# Editing a nanobody against an AP complex subunit

A phenylalanine jutted from a helix at the centre of this site, with another phenylalanine and a tyrosine about a turn away. These rings belonged to the target, an AP complex mu/sigma subunit domain-containing protein from Pleistophoridae, and the binder was a 117-residue nanobody. The structures and binding outcomes here were all computed, with no experimental measurement behind them.

The target sequence, possibly one domain of the protein: MINTIFLCNPEGEYRIKRSFTLEKIDLRSAFKTKLALRNFFRFEGKLYVVKTYKLIKIVFVVENENPFITFYYIDSLFQLLNAYFSGFSESNLIYNYEEAYYMLDSMFLDGKLIQNNRELILDNTKAFFRRKRAQKS

The starting nanobody, numbered sequentially along its chain rather than by an antibody scheme: QVQLQESGGGLVQPGGSLRLSCAASGSSFSNYYMGWYRQAPGKQRELVAAISPGGTTYYADSVKGRFTISRDNAKNTVYLQMNSLKPEDTAVYYCTAFNSTTGNQYWGQGTQVTVSS

Backbone model:
Amino acid sequence: MINTIFLCNPEGEYRIKRSFTLEKIDLRSAFKTKLALRNFFRFEGKLYVVKTYKLIKIVFVVENENPFITFYYIDSLFQLLNAYFSGFSESNLIYNYEEAYYMLDSMFLDGKLIQNNRELILDNTKAFFRRKRAQKS
Amino acid sequence: QVQLQESGGGLVQPGGSLRLSCAASGSSFSNYYMGWYRQAPGKQRELVAAISPGGTTYYADSVKGRFTISRDNAKNTVYLQMNSLKPEDTAVYYCTAFNSTTGNQYWGQGTQVTVSS
């Protein structure tokens, strides 16, 4: 079960946070322990799985989840975001956060993967935001 | 289906090195997440290292900086280079393959690593 997904800078300042529980996760406290230099670690009873893409970290906080499936989730999310933005960066997350949340919510519901068809999600995202921009008159 | 065969285990002194190999038979090796688990007597099996199809690596805290996982897709083989070995690294080491399309995970028979004076 996925508890929370973060997309953050190296210091743990998140630009995107998607929580599937009411439990509050203090990402900065976990990062201060230098455990965040690792790909996966336990902190306060939860497994943190972290992947760095230049200056962005993707963090999945999971409970009783197989690490291999979590590695797969991170790789899949990165490939989707990187394809949509033609190069994944912090400024994409700051200035295009609505697109990022849309794609996250297309992939995950209630802490579970519900869709991993990258081409379908890309097409739906582009169509949705094309319509949204057209209505802005 | 994938069959996995580990090799390279043995007895080594503390501070020594070993290189484990895992040969995979079957198609689509390049599409699998590969990894190493270990199990010491009386303990739960734990993930040590993993490598994605694209070559991204993951390490347990206890081995980071000492162990290196790599893969050779031409040889259908994954390796674990273990340096600066400690007595607490003593365990049976299992190769594993994970197919993200099917969700299936396959296991080798294991190879013993013993770190003792």
């Amino acid at each position: 079960m996925i508890n929370t997904i973060f997309l953050c800078n190296p210091e743990g300042e998140y630009r995107i946070k998607r929580s599937f529980t009411l439990e509050k996760i203090d990402l900065r406290s976990a990062f201060k322990t230098k455990l965040a230099l690792r790909n996966f670690f336990r902190f306060e009873g939860k497994l943190y799985v972290v992947k760095t893409y230049k200056l962005i970290k993707i963090v999945f906080v999971v409970e009783n989840e197989n690490p291999f499936i979590t590695f797969y989730y991170i790789d899949s999310l990165f490939q989707l975001l990187n394809a949509y933005f033609s190069g994944f960066s912090e400024s994409n997350l700051i200035y295009n956060y609505e697109e990022a949340y849309y794609m996250l919510d297309s992939m995950f519901l209630d802490g579970k993967l519900i869709q991993n068809n990258r081409e379908l999600i890309l097409d739906n995202t582009k169509a949705f935001f094309r319509r949204k921009r057209a209505q802005k008159s | 289906q994938v069959q996995l065969q580990e090799s390279g285990g043995g007895l080594v002194q503390p501070g020594g090195s070993l290189r484990l190999s895992c040969a995979a038979s079957g198609s689509s090796f390049s599409n699998y997440y590969m990894g190493w688990y270990r199990q010491a007597p009386g303990k739960q099996r734990e993930l040590v290292a993993a490598i994605s199809p694209g070559g991204t690596t993951y390490y347990a805290d206890s081995v980071k900086g000492r162990f290196t996982i790599s893969r050779d897709n031409a040889k259908n083989t994954v390796y674990l280079q273990m340096n600066s070995l400690k007595p607490e690294d003593t365990a049976v080491y299992y190769c594993t393959a994970f197919n993200s399309t099917t969700g299936n995970q396959y296991w080798g028979q294991g190879t013993q690593v013993t770190v003792s004076s």

The central ring was target F68, surrounded in the starting model by binder Y33, Y37, L47, A50, T96 and F98. The same target helix carried I69, F71, Y72 and D75, while R38, N39, F40 and K51 lay on a neighbouring loop and strands. Each trial edited the running best, initially the starting design.

Trial 1. Together, Y33→D, G35→S and F98→L in the binder were expected to lower affinity sharply. In CDR1, Y33 had rested against target F68, F71 and Y72 and hydrogen-bonded to D75, while G35 grazed F68. In CDR3, F98 had covered target F68 and I69. The variant had no reliable pose, so its contacts were unknown. Aspartate removed a ring and may have repelled D75, but the edits could not be judged separately.

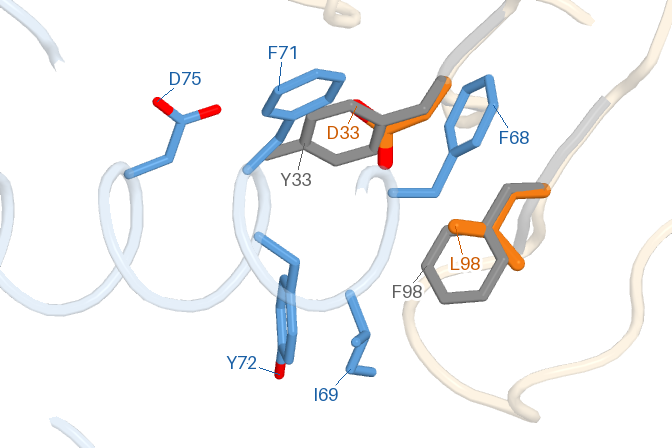
Binder Y33→D and F98→L laid onto the earlier pose near target F68, I69, F71, Y72 and D75, with old side chains gray, new ones orange and target residues blue. In every panel, a dashed line is a polar contact in that particular model; a bond that most other predictions lack is treated as absent in the text.

Trial 2. Carrying T56→N in CDR2, the binder was impaired in predicted binding relative to the running best. Threonine had leaned on target K51, whereas asparagine hydrogen-bonded to target N39 in a shifted pose. Binder S52 also bonded to N39, but binder Y33 lost target Y72 and its bond to D75, and binder L47 lost target F40. The new polar contacts apparently did not repay those losses.

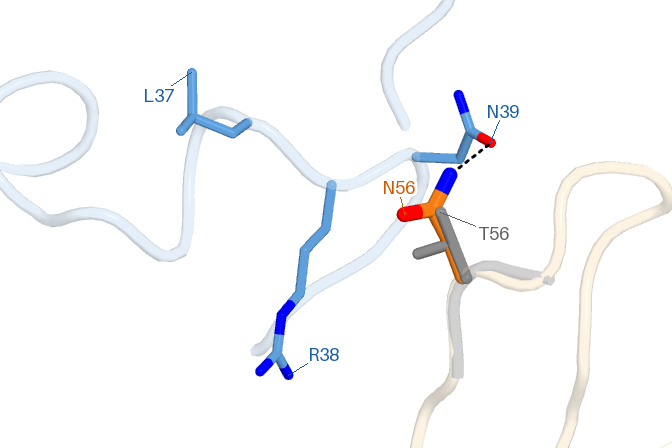
Binder T56→N near target L37, R38 and N39, with the old binder laid onto the new pose.

Trial 3. F98→L alone on the binder: predicted binding far down against the running best. No dependable pose remained. Leucine is hydrophobic too, so the broad, flat face of phenylalanine probably mattered for covering target F68 and I69. This edit could by itself have accounted for the first trial's result.

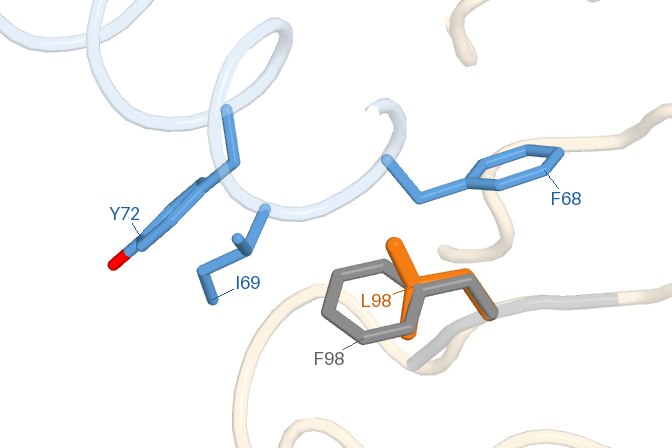
Binder F98→L laid onto the earlier pose, beside target F68, I69 and Y72.

Trial 4. With A50→F in CDR2, the binder was expected to bind much less tightly. Alanine's methyl group had fitted against target F68 and F71, and the variant could not be placed with confidence. Another ring might seem a natural partner for those two, but there was probably no room for it.

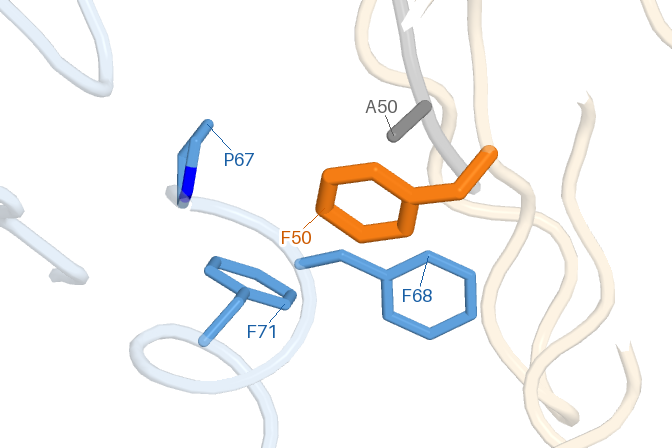
Binder A50→F beside target P67, F68 and F71.

Trial 5. The combination of T56→P, Y58→S and F98→I was predicted to cut affinity steeply. Binder T56 had touched target K51, and Y58, also in CDR2, had lain against target N39, K51 and F71 while hydrogen-bonding to D75. The new complex was too uncertain to read. Losing the rings at both 58 and 98 plausibly stripped much of the packing, though no edit was isolated.

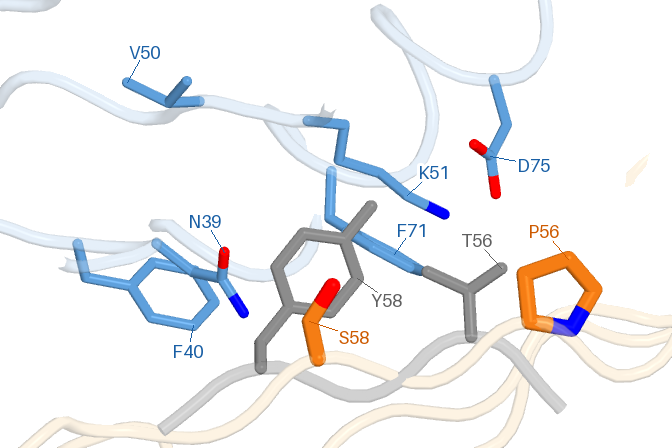
Binder Y58→S and T56→P among target N39, F40, V50, K51, F71 and D75.

Trial 6. Carrying S28→T, T56→N and S100→P, the binder was greatly improved in predicted binding, and became the running best with all three edits. Position 28 in CDR1 made no lasting target contact before or after, and N56 only brushed target K51 and D75. In CDR3, P100 sat against target Y72, as serine had, while binder Y58 gained contacts with target V49 and I74. Proline stiffens a loop and sits well on aromatic rings, making it a plausible contributor, but it was not tested alone.

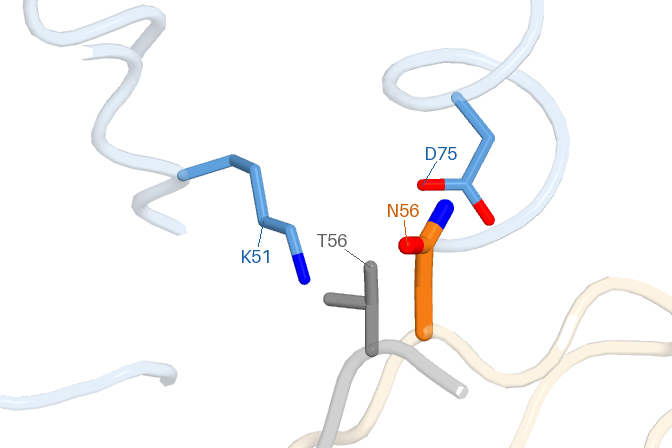
Binder T56→N beside target K51 and D75.

Trial 7. P100→M on the binder: predicted binding down sharply from the running best. Proline had nestled against target Y72, and methionine left no trustworthy pose. Since serine had also supported a complex, the position may have needed a compact side chain, with any stiffening by proline a bonus.

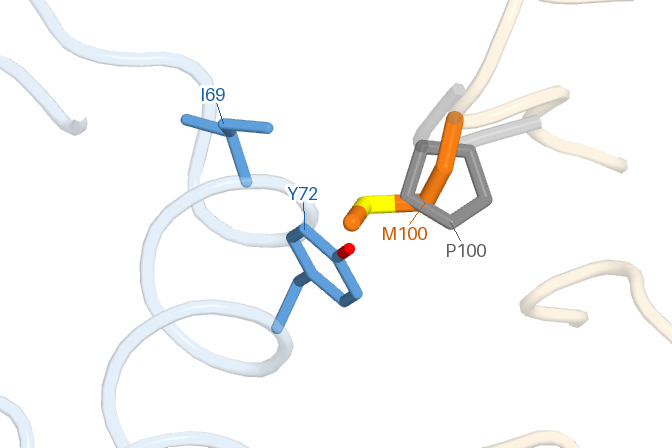
Binder P100→M laid onto the earlier pose, near target I69 and Y72.

Trial 8. With S52→Y, Y58→W and F98→V, the binder was expected to bind far less tightly. S52 in CDR2 had only skimmed target D75, whereas Y58 had spanned target N39, F40, V49, K51, F71 and I74 and bonded to D75. No credible pose emerged. The larger CDR2 residues may have crowded the site, but giving up the F98 ring could have been enough.

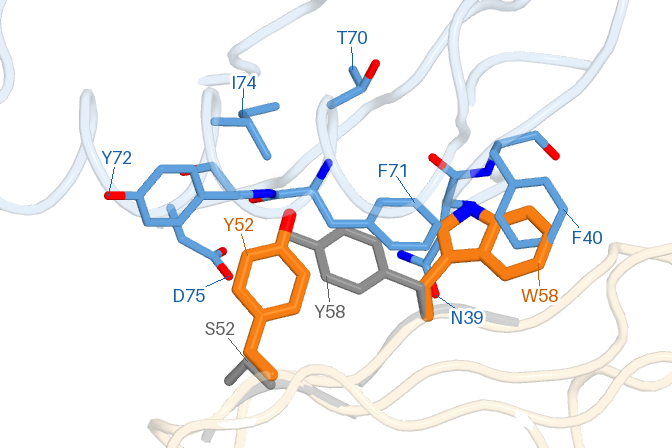
Binder Y58→W and S52→Y laid onto the earlier pose, among target N39, F40, T70, F71, Y72, I74 and D75.

Trial 9. T101→P in the binder's CDR3 was expected to raise affinity, and it was carried into the running best. Neither threonine nor proline touched the target consistently, so contacts did not explain the gain. A second proline beside P100 may have helped hold the loop in its binding shape.

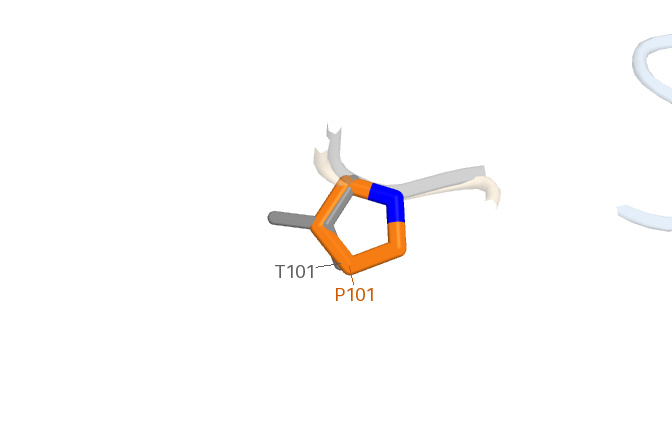
Binder T101→P, with no target residue close enough to be drawn.

Trial 10. Carrying Y58→V, P100→I and Q105→V, the binder was severely impaired in predicted binding. Valine at 58 could not supply tyrosine's hydrogen bond to target D75, nor could valine at 105 in CDR3 supply glutamine's bond to target N66. Isoleucine also replaced the proline against target Y72. With no reliable pose, the loss could not be divided among them.

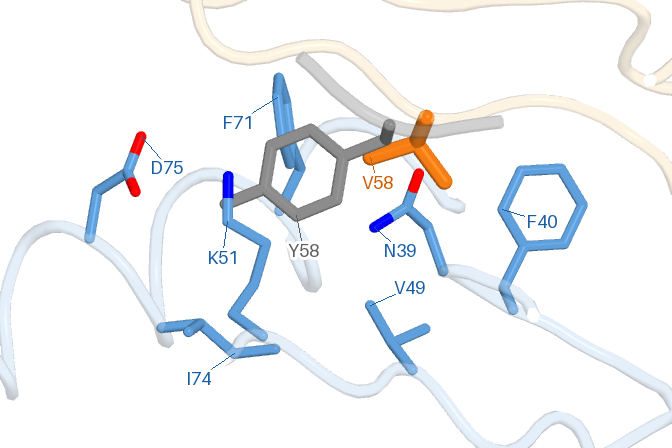
Binder Y58→V among target N39, F40, V49, K51, F71, I74 and D75.

Trial 11. N31→I, Y32→L and N104→K on the binder: predicted binding roughly flat, and the running best unchanged. These positions, two in CDR1 and one in CDR3, had no persistent target contact in either design. That probably explained why such different chemistry was tolerated.

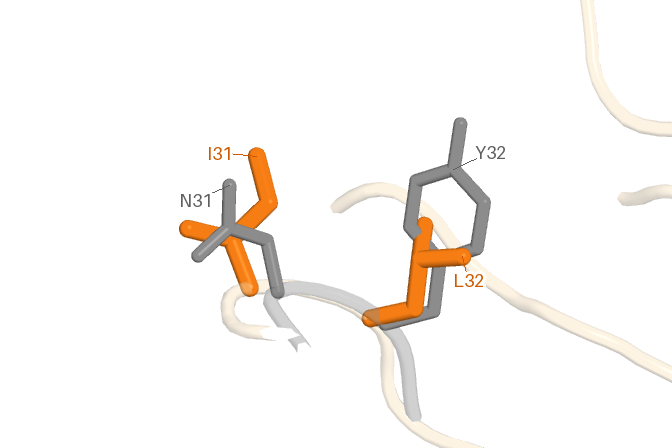
Binder N31→I and Y32→L, with no target residue near enough to be drawn.

Trial 12. With N56→K, Y58→T and Y59→N in CDR2, the binder was expected to bind less tightly. K56 reached target Y53 and hydrogen-bonded to the backbone of target T52, and N59 kept tyrosine's backbone bond to target N39. T58 still touched target N39, F40 and F71 and bonded to K51, but lost V49 and D75. Binder T57 also lost its backbone bond to K51. The shorter reach at 58 was a likely cost, though it was not isolated.

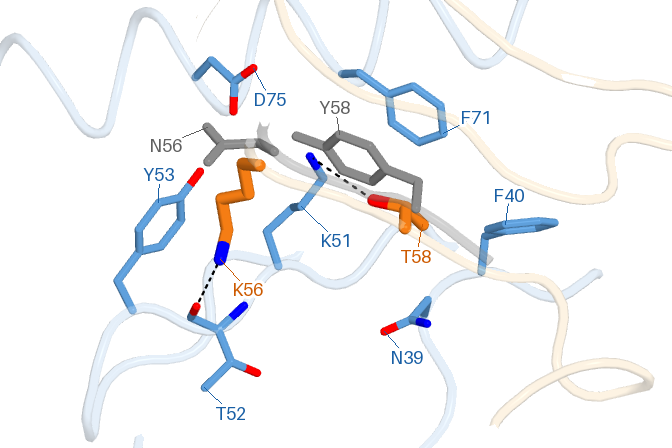
Binder Y58→T and N56→K among target N39, F40, K51, T52, Y53, F71 and D75.

Trial 13. The reversion N56→T in the binder was expected to leave affinity about intact, and the running best kept asparagine. Both residues made only glancing contact with target K51 and D75. Binder T57 and Y58 lost their hold on K51 at no evident cost. This suggested that the gain in trial 6 owed more to S100→P or S28→T than to N56.

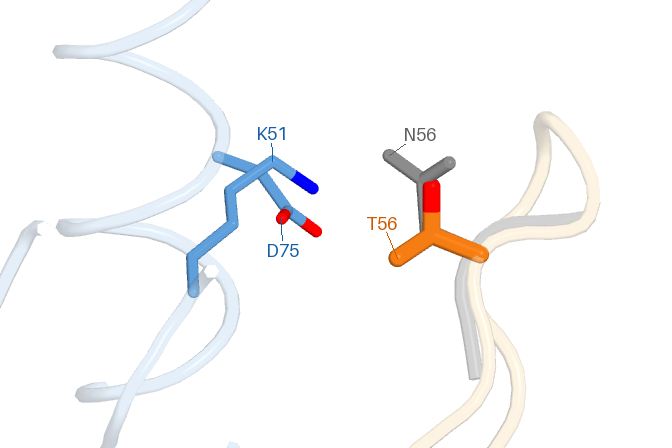
Binder N56→T beside target K51 and D75.

Trial 14. Carrying Y33→A, P100→E and Q105→L, the binder fell far behind the running best in predicted binding, with no convincing pose. Alanine gave up the ring against the target's aromatic helix and the hydroxyl bonded to D75. Glutamate put a long, charged side chain where proline had met target Y72, and leucine could not bond to target N66. Any of these might have contributed.

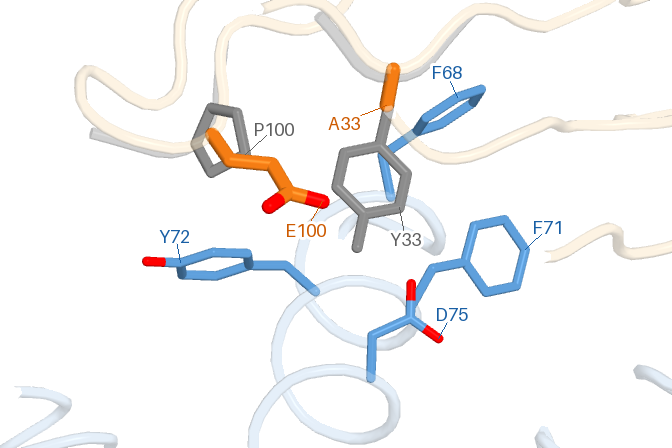
Binder Y33→A and P100→E laid onto the earlier pose, near target F68, F71, Y72 and D75.

Trial 15. A50→G, Y58→R and Y59→Q on the binder: predicted binding far below the running best, and the pose unresolved. Glycine removed the methyl group against target F68 and F71, while arginine replaced a well-fitted ring with a positive charge near target K51. Position 59 had bonded to target N39 through its backbone, so it seemed the least likely cause.

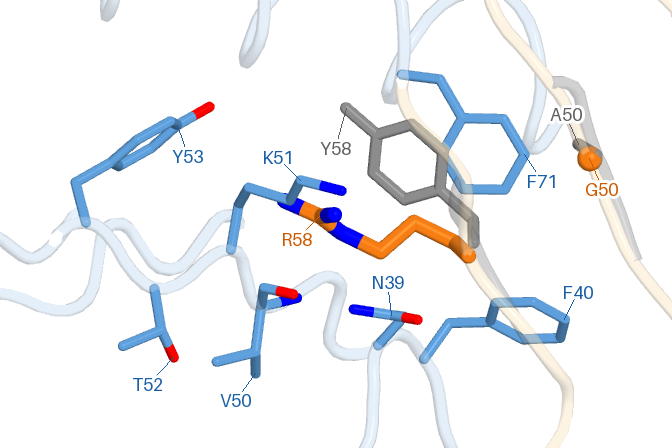
Binder Y58→R and A50→G laid onto the earlier pose, among target N39, F40, V50, K51, T52, Y53 and F71.

Trial 16. With Y59→K, the binder was expected to bind about as tightly, and the edit was not kept. Lysine preserved the backbone hydrogen bond to target N39, which presumably needed no particular side chain. Binder T57 and Y58 again lost their contacts with target K51 without a clear penalty.

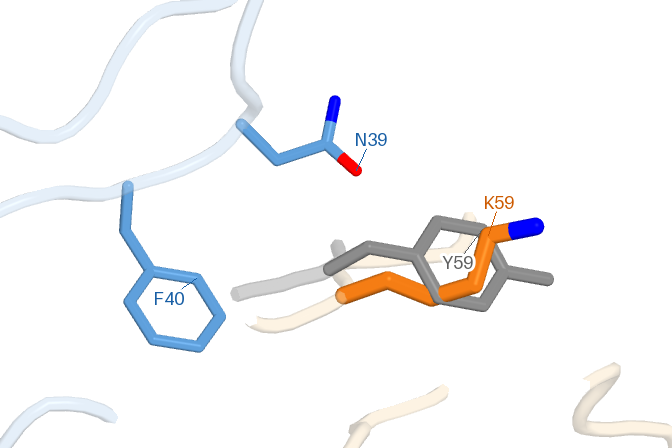
Binder Y59→K beside target N39 and F40.

The overall best came from trial 9, carried S28→T, T56→N, S100→P and T101→P, and was predicted to bind far better than the start, with a confidently modelled interface.

Its sequence: QVQLQESGGGLVQPGGSLRLSCAASGSTFSNYYMGWYRQAPGKQRELVAAISPGGNTYYADSVKGRFTISRDNAKNTVYLQMNSLKPEDTAVYYCTAFNPPTGNQYWGQGTQVTVSS

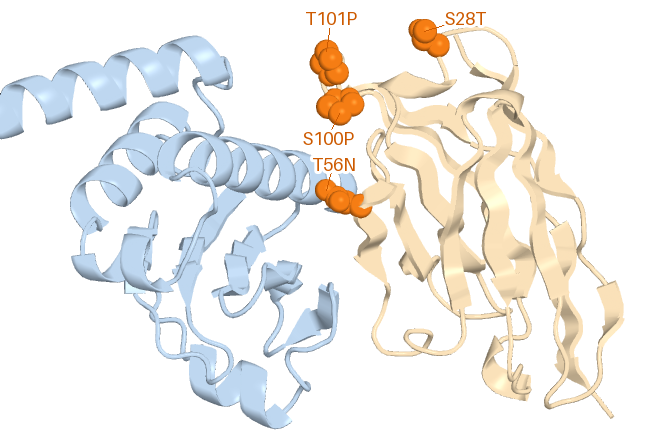
The final complex, with the target pale blue, the binder pale orange and side chains that differ from the start as orange spheres.

For this target, the predictions favored a close-fitting cover over its aromatic helix: phenylalanine at binder 98 against target F68 and I69, a small alanine at 50 against F68 and F71, and a compact proline at 100 against Y72, followed by another at 101. They also favored keeping tyrosines at binder 33 and 58, each combining ring packing with a hydrogen bond to target D75, although these were changed only alongside other edits.

Binder Y37, L47 and T96 completed the modelled cover over target F68, and the D61 salt bridge to target R38 held one edge, but none was varied. The bond from binder Q105 to target N66 was never tested alone. Binder positions 31, 32, 59 and 104 tolerated change, and 56 accepted threonine or asparagine in the final design. The predictions argued most clearly against bulk at 50, a long side chain at 100, and trading the ring at 98 for an aliphatic residue.